The UPF0122 protein CLH_1195 of Clostridium botulinum posed a problem of mixed chemistry. At the largely helical site considered here, leucines and methionines lay among acidic, basic and amide side chains, so a binder had to cover nonpolar surface without stranding polar groups away from water or a partner.

The target sequence was: MEDRVEISMLMDLYSSLLTEKQRSVMALYYDDDLSLAEIAELNKTSRQAIHDLIKRCDKQLLSYESKLNLLQKSMRKEKYIMNFLEELKEKYSVSDKDYLMFKEKLENL

The starting binder, a nanobody, was: QLQLVESGGGLVQAGGSMRLSCAASRNIVLKYMGWHRQAPGKQRELVAKIDNLDPTYADSVKGRFTISRDNTKNTVYLQMNSLKVEDTAVYYCAAEILVSGRLYWGQGTQVTVSS

A model of the two together, with the target as the first chain:
């Protein structure tokens, strides 16, 4: 559970650093919930080869994060934005509509 | 399940130095790693923590202790210099999982500073 959510977030950040084959297999497994056997059939290879590819991609994504920290920075930035907007809402009586609009604009920077 | 393994404790004379290390058993993204300590009859207190490269220290150890982290190995180190008798405690490694926020603790390593 934790590993699946974490890998999904890392894919959002780092998938451009993977090969097209790696991205395809990872999407089938993590996004489309296909079994290793189903993916192996689609790729005309063994279940073990698909398992090994997925495990290597998992490690690769974790290695990128250990060096680049994009996930940690993104989650820290989101926390700072939320705290800042809550402080503004409290001090300046910002409407709920405007609060949500500002939050969306800041999160899409 | 995450396990944290401490090493490096022991006996040292006042004014001496000691280095603690702690390794996480799994390759997972940790928000931060750090050290707490518990002296006999006292409550556990934060000594130092580091998220990525941003350390935080208790006032009692600033300038004497240095925390560092090797994210590629999920390992944290605590360099303790100019040790004092009051630094005597069991030192516990701690780590927080980034995504879940769940906190894990090591078994602890004894540090004893003799006068």
């Amino acid at each position: 559970m934790e590993d699946r959510v974490e890998i999904s977030m890392l894919m959002d950040l780092y998938s451009s650093l993977l090969t097209e084959k790696q991205r395809s297999v990872m999407a089938l497994y993590y996004d489309d919930d296909l079994s290793l056997a189903e993916i192996a059939e689609l790729n005309k290879t063994s279940r073990q080869a698909i398992h090994d590819l997925i495990k290597r991609c998992d490690k690769q994504l974790l290695s990128y994060e250990s060096k680049l920290n994009l996930l940690q920075k993104s989650m820290r930035k989101e926390k700072y934005i939320m705290n800042f907007l809550e402080e503004l809402k409290e001090k300046y009586s910002v409407s709920d509509k405007d609060y949500l609009m500002f939050k969306e604009k800041l999160e899409n920077l | 399940q995450l396990q944290l393994v401490e090493s490096g404790g022991g006996l040292v004379q006042a004014g001496g130095s000691m280095r603690l290390s702690c390794a996480a058993s799994r390759n997972i993204v940790l928000k931060y790693m750090g050290w707490h300590r518990q002296a006999p009859g006292k409550q556990r207190e934060l000594v130092a923590k580091i998220d990525n490269l941003d350390p935080t220290y208790a006032d009692s150890v600033k300038g004497r202790f240095t925390i560092s982290r090797d994210n590629t190995k999920n390992t944290v180190y605590l360099q303790m210099n100019s040790l004092k008798v009051e630094d005597t405690a069991v030192y516990y490694c701690a780590a927080e999982i980034l995504v879940s926020g769940r906190l894990y603790w090591g078994q602890g390593t004894q540090v004893t500073v003799s006068s």

All structures and binding outcomes described here came from prediction, and none was measured. Residues were numbered sequentially along each chain rather than by an antibody scheme. Each mutant was built from, and compared with, the best design so far, called the working design.

## Mutant 1: V29K, N52L, S100R

With V29K, N52L and S100R, one in each of the binder's CDR loops, affinity was predicted to decrease. Neither the starting design nor the mutant could be placed reliably on the target, so contacts could not explain the decline. The replacements were discarded.

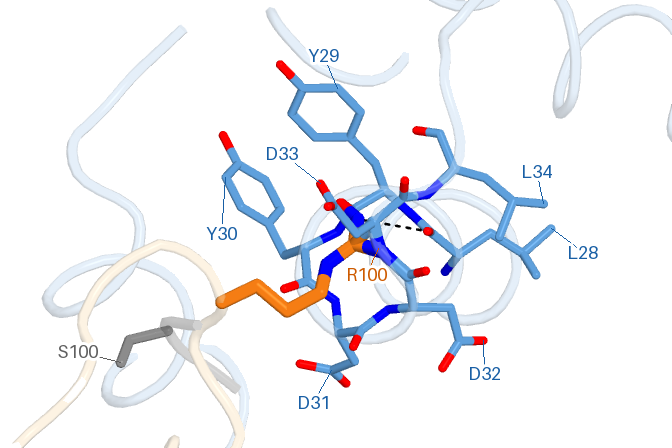
S100R is shown near target Leu28 to Leu34, with the old binder laid onto the new pose, the old side chain gray, the new one orange and target residues blue. Dashes in these pictures mark polar contacts in a single prediction; the discussion ignores those that don't recur across predictions.

## Mutant 2: K31T

After K31T in CDR1, predicted affinity improved greatly, and this mutant became the working design. The binder now adopted a credible pose, although Thr31 made no lasting contact with the target. The gain may therefore have come from removing lysine, whose length or positive charge could have hindered docking.

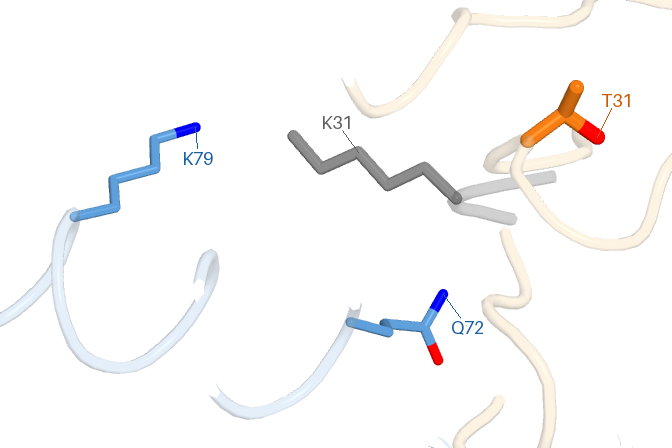
K31T is shown with target Gln72 and Lys79.

## Mutant 3: V29I, L30H, V99F

Owing to V29I, L30H and V99F, the modelled interaction was severely undermined. In CDR1, Val29 had rested against target Leu62, Glu65 and Ser66, and Leu30 against target Glu6, Glu65 and Leu71. In CDR3, Val99 had covered target Met9. No reliable pose survived, and the set was rejected. Added bulk or the polar histidine may have disrupted this packing.

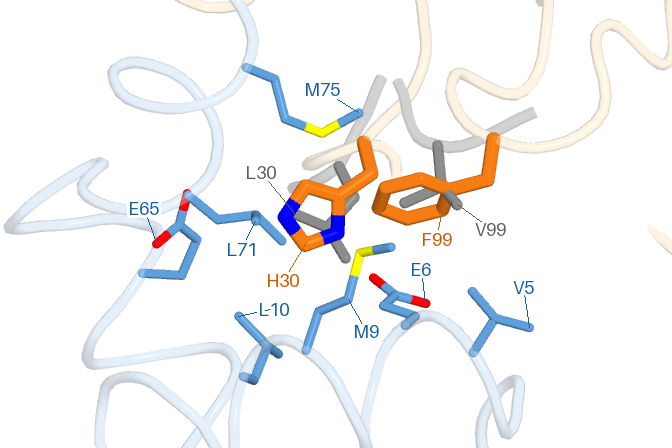
L30H and V99F are shown with target residues including Glu6, Met9, Glu65 and Leu71.

## Mutant 4: L98I

The L98I replacement in CDR3 was expected to leave the binder about as able to bind, and was not kept. Leucine had packed against target Leu71, Gln72 and Met75, whereas isoleucine reached only the latter two. Binder Asp51 also lost its salt bridge to target Arg76, suggesting that neither lost contact was indispensable.

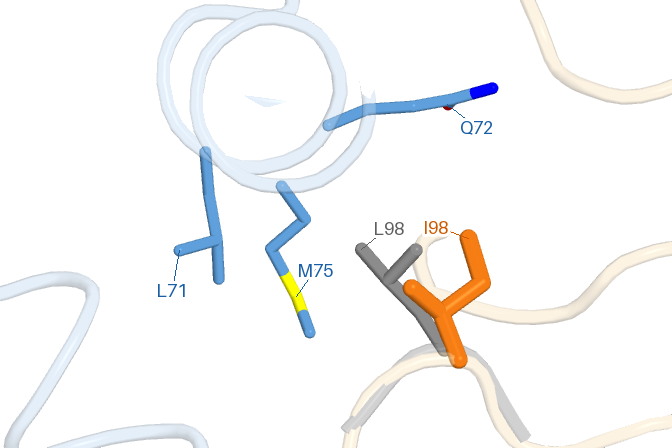
L98I is shown with target Leu71, Gln72 and Met75.

## Mutant 5: V29L, N52T, V99M

With V29L, N52T and V99M, affinity was predicted to fall sharply. Binder Asn52, in CDR2, had hydrogen-bonded to target Asn69 and, through its backbone, to Gln72. The mutant lacked a dependable pose and was dropped. As in mutant 3, both packing valines had been enlarged, hinting at limited room, although losing the asparagine could also have been responsible.

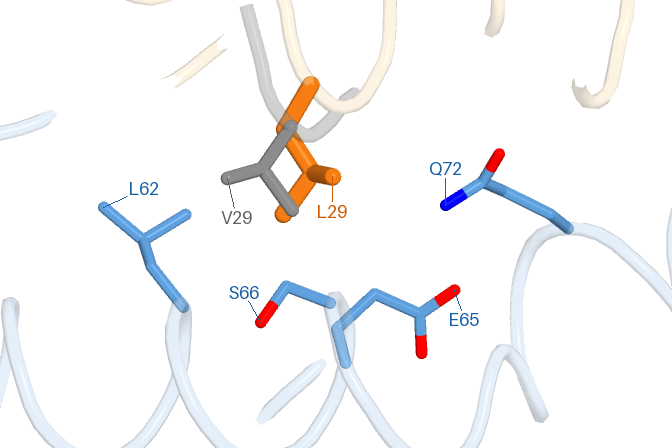
V29L is shown with target Leu62, Glu65, Ser66 and Gln72.

## Mutant 6: D51N, N52Q, D54Y

After D51N, N52Q and D54Y in CDR2, computed affinity diminished, and the working design stood. Both binder aspartates had formed salt bridges with target Arg76, which their neutral successors only grazed. Binder Gln52 packed against target Asn69 and Gln72 and hydrogen-bonded to the latter, but this apparently could not offset the lost charge pairing.

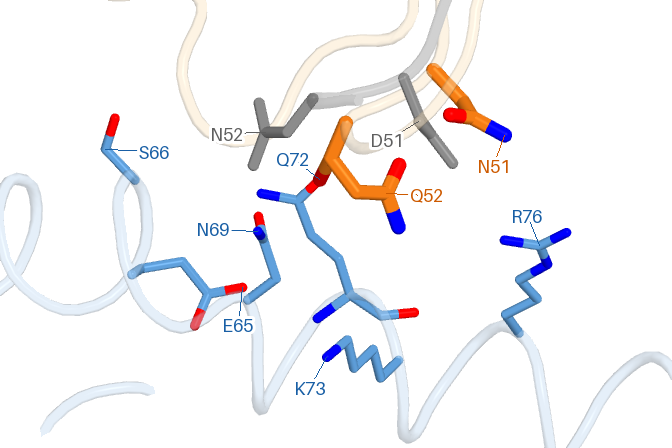
N52Q and D51N are shown with target residues including Asn69, Gln72 and Arg76.

## Mutant 7: D54G

Under D54G, the modelled interaction was essentially undisturbed. Glycine gave up the salt bridge to target Arg76, while binder Leu30 gained packing against target Leu10 and Leu62. The bridge thus seemed expendable, perhaps because binder Asp51 still paired with the same arginine. The replacement was not adopted.

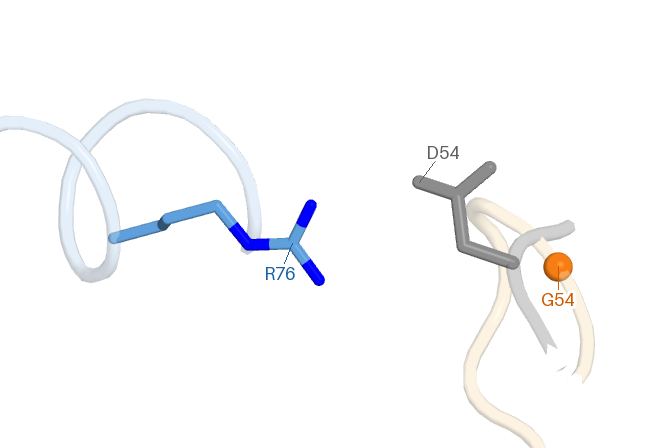
D54G is shown with target Arg76.

## Mutant 8: N27Y, Y32T, L98Y

The N27Y, Y32T and L98Y mutant was expected to bind about as well as the working design, which was retained. In CDR1, Tyr27 exchanged a hydrogen bond to target Glu2 for bonds to Asp3 and Glu6, while binder Thr32 lost the former ring's packing against target Gln72. Binder Tyr98 left target Leu71 and Gln72, stayed on Met75 and bonded to the Arg76 backbone. Gains and losses plausibly cancelled.

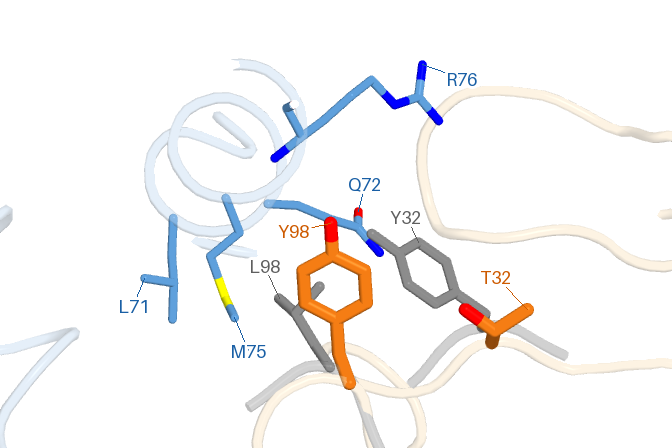
L98Y and Y32T are shown with target Leu71, Gln72, Met75 and Arg76.

## Mutant 9: Y32N, I97R, L98I

Owing to Y32N, I97R and L98I, the predicted interaction was reinforced, and all three were carried forward. In CDR3, Ile97 had only brushed target Glu6, whereas the long, cationic arginine formed a salt bridge with it. Binder Asn32 replaced packing against target Gln72 with a hydrogen bond, and binder Ile98 again lost target Leu71. Since L98I alone had been neutral, the new polar contacts were the likelier source of the gain.

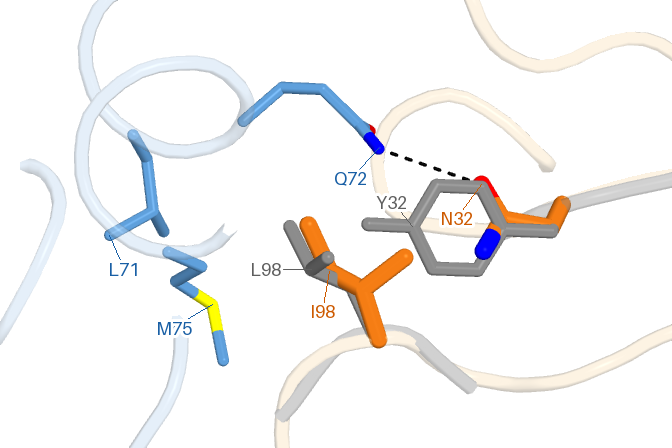
L98I and Y32N are shown with target Leu71, Gln72 and Met75.

## Mutant 10: I98S

With I98S, affinity was predicted to stay about level, and isoleucine was kept. Serine still touched target Met75 and hydrogen-bonded to Gln72 instead of packing against it, so a large hydrophobic side chain appeared unnecessary here. Binder Asp51 again lost its bridge to target Arg76 without evident cost.

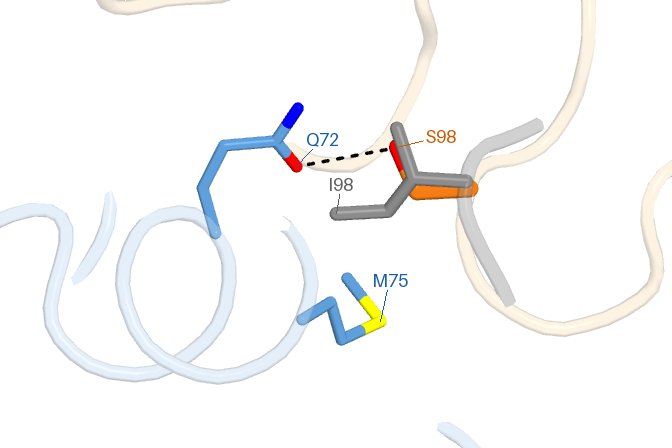
I98S is shown with target Gln72 and Met75.

## Mutant 11: T31S, D54E, T56D

After T31S, D54E and T56D, computed affinity improved slightly, giving a new working design. None of the new side chains held a steady contact, and position 54 lost its bridge to target Arg76. Binder Leu30 shifted from target Glu65 and Leu71 to Leu62. The contacts did not clearly account for this small gain.

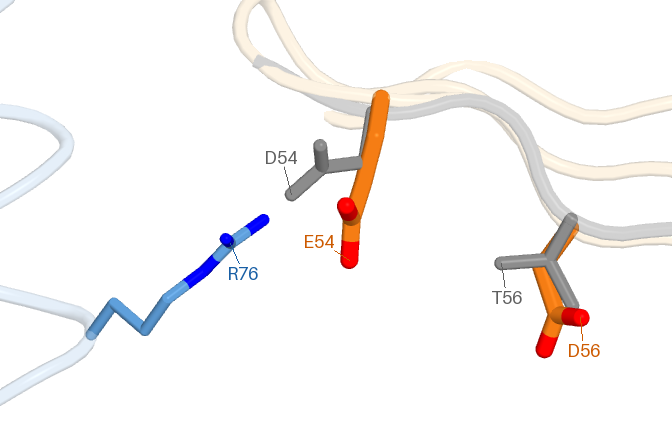
D54E and T56D are shown with target Arg76.

## Mutant 12: I98V

Under I98V, the modelled interaction was about as strong as before, and the replacement was set aside. The shorter valine kept target Gln72 and Met75 but missed Leu71, which isoleucine reached in the current working design. Binder Leu30 picked up target Leu71, possibly compensating.

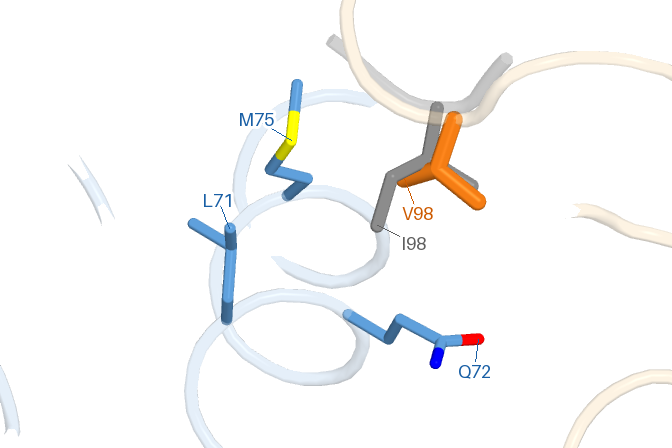
I98V is shown with target Leu71, Gln72 and Met75.

## Mutant 13: R102K

The R102K replacement in CDR3 was expected to leave the binder roughly as able to bind. Neither side chain engaged the target steadily, and the positive charge was conserved, which probably explained the indifference. Arginine was retained.

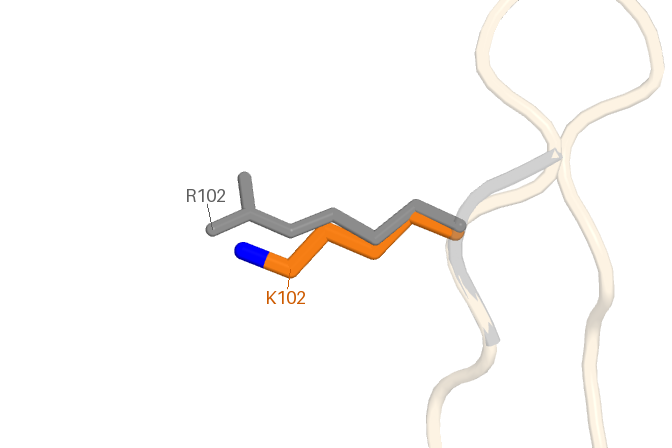
R102K is shown with no target residue close enough to be drawn.

## Mutant 14: N32D, R97S, V99I

With N32D, R97S and V99I, affinity was predicted to change little, and the set was not adopted. Binder Ser97 lost the salt bridge to target Glu6, but binder Arg26 formed one instead. Binder Asp32 kept the hydrogen bond to target Gln72 and added a bridge to Arg76, while binder Ile99 extended its packing to target Met75. These additions may have balanced the loss.

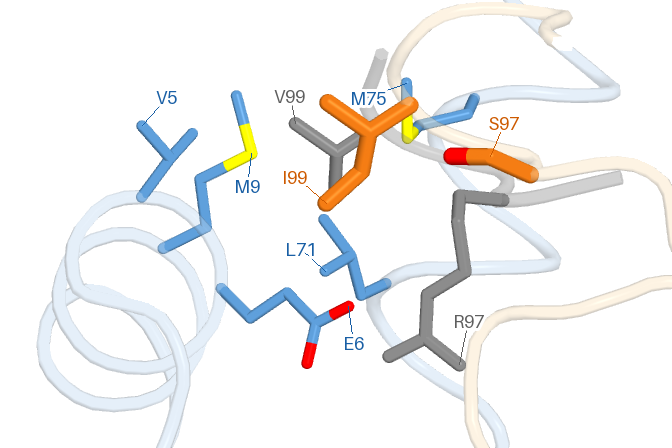
V99I and R97S are shown with target Val5, Glu6, Met9, Leu71 and Met75.

## Mutant 15: N32L, D51Y, R97Y

After N32L, D51Y and R97Y, computed affinity diminished greatly, and the mutant was rejected. Leucine could not maintain the hydrogen bond to target Gln72, and the tyrosines abolished the salt bridges to target Arg76 and Glu6. Binder Tyr51 bonded to target Glu65 and lay against Asn69 and Gln72, apparently a poor exchange for those polar pairings.

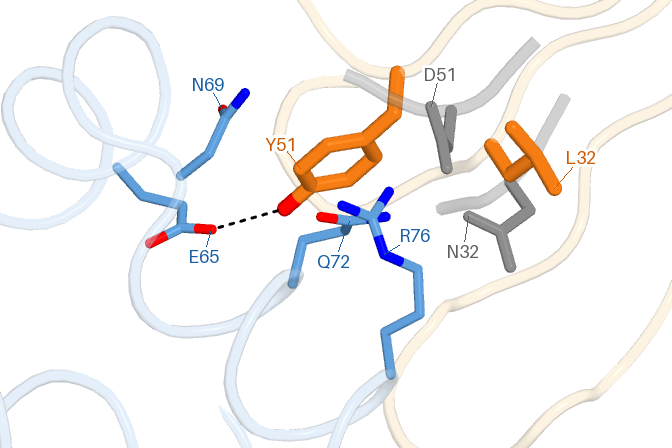
D51Y and N32L are shown with target Glu65, Asn69, Gln72 and Arg76.

## Mutant 16: R26V, N27Y, D51H

Owing to R26V, N27Y and D51H, the predicted interaction was much weakened, and none was kept. Binder Val26 lost a glancing contact with target Met1, and binder Tyr27 packed against target Glu2 instead of hydrogen-bonding to it. Binder His51 only skimmed target Gln72 and Arg76, although binder Glu54 took over the salt bridge. Since N27Y had been tolerated in mutant 8, suspicion fell on the other replacements, but neither was tested alone.

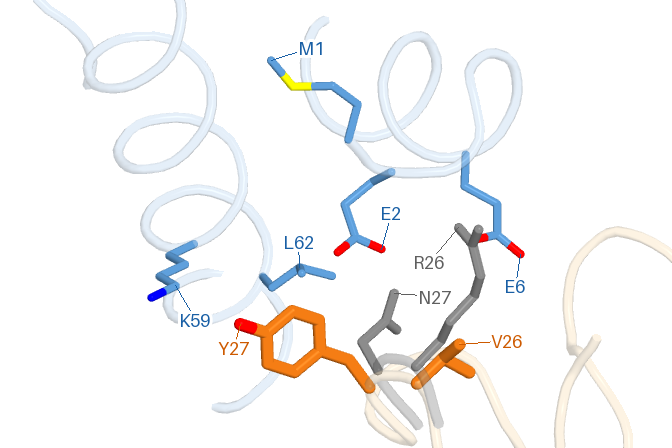
N27Y and R26V are shown with target Met1, Glu2, Glu6, Lys59 and Leu62.

## Mutant 17: R97S

The R97S replacement was expected to leave the binder less able to bind, so arginine stayed. Serine, short and uncharged, lost the salt bridge to target Glu6, and binder Val99 no longer packed against that residue. This isolated the value of Arg97 and implied that N32D, V99I or both had compensated in mutant 14.

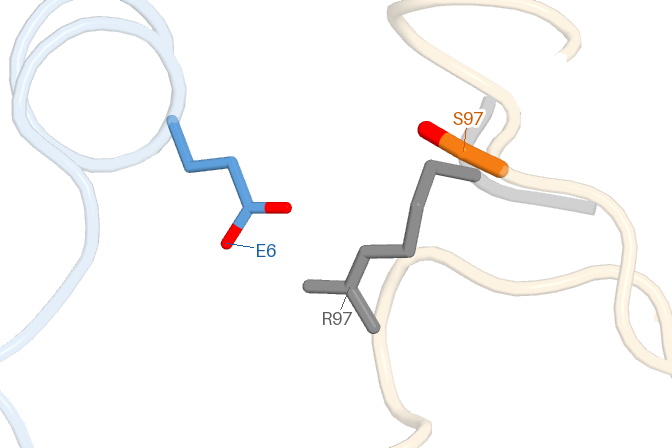
R97S is shown with target Glu6.

## Mutant 18: E54G

With E54G, affinity was predicted to hold roughly steady, and the working design was unchanged. Neither residue made a persistent target contact, while binder Asp51 gained a hydrogen bond to target Gln72. As in mutant 7, the side chain at position 54 appeared dispensable.

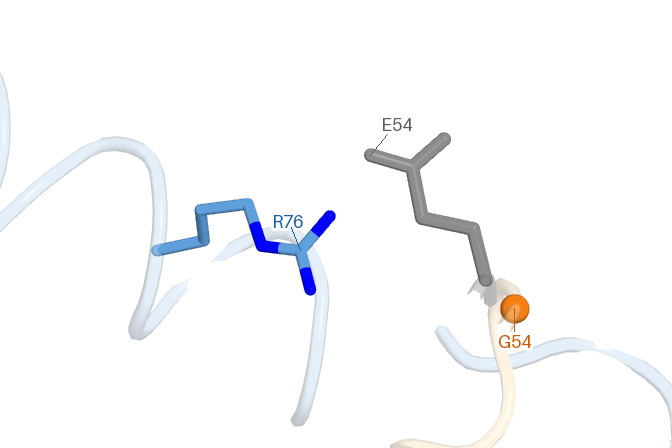
E54G is shown with target Arg76.

## The resulting design and the target's preferences

The best design overall was mutant 11, which differed from the start by K31S, Y32N, D54E, T56D, I97R and L98I. It was predicted to bind far better than the starting nanobody, although its interface was modelled with only moderate confidence.

Its sequence was: QLQLVESGGGLVQAGGSMRLSCAASRNIVLSNMGWHRQAPGKQRELVAKIDNLEPDYADSVKGRFTISRDNTKNTVYLQMNSLKVEDTAVYYCAAERIVSGRLYWGQGTQVTVSS

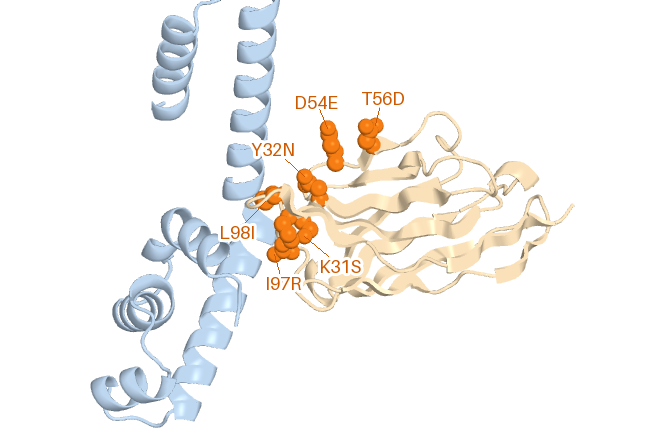
The final complex is shown with the target pale blue, the binder pale orange and side chains that differ from the start as orange spheres.

The predictions favored compact aliphatic packing flanked by complementary charges. Binder Val29 and Leu30 together covered target Glu6, Leu10, Leu62, Glu65 and Ser66, while binder Ile98 and Val99 reached target Met9, Leu71, Gln72 and Met75. Binder Asn27 and Asn32 supplied hydrogen bonds to target Glu2 and Gln72. Binder Leu53 lay along target Asn69, Gln72, Lys73 and Arg76, and framework Asn71 bonded to target Ser66, but neither was varied.

The clearest preferences were for a small hydroxyl-bearing residue instead of lysine at binder position 31, and for arginine at 97, opposite target Glu6. Aspartate at 51, facing target Arg76, was favored less certainly: every mutant replacing it fared worse, but each carried other changes, and its bridge sometimes lapsed harmlessly. Binder positions 54 and 98 were permissive. The predictions argued against enlarging Val29 and Val99 together, neutralizing both acids facing target Arg76, or removing Arg97 without compensating contacts.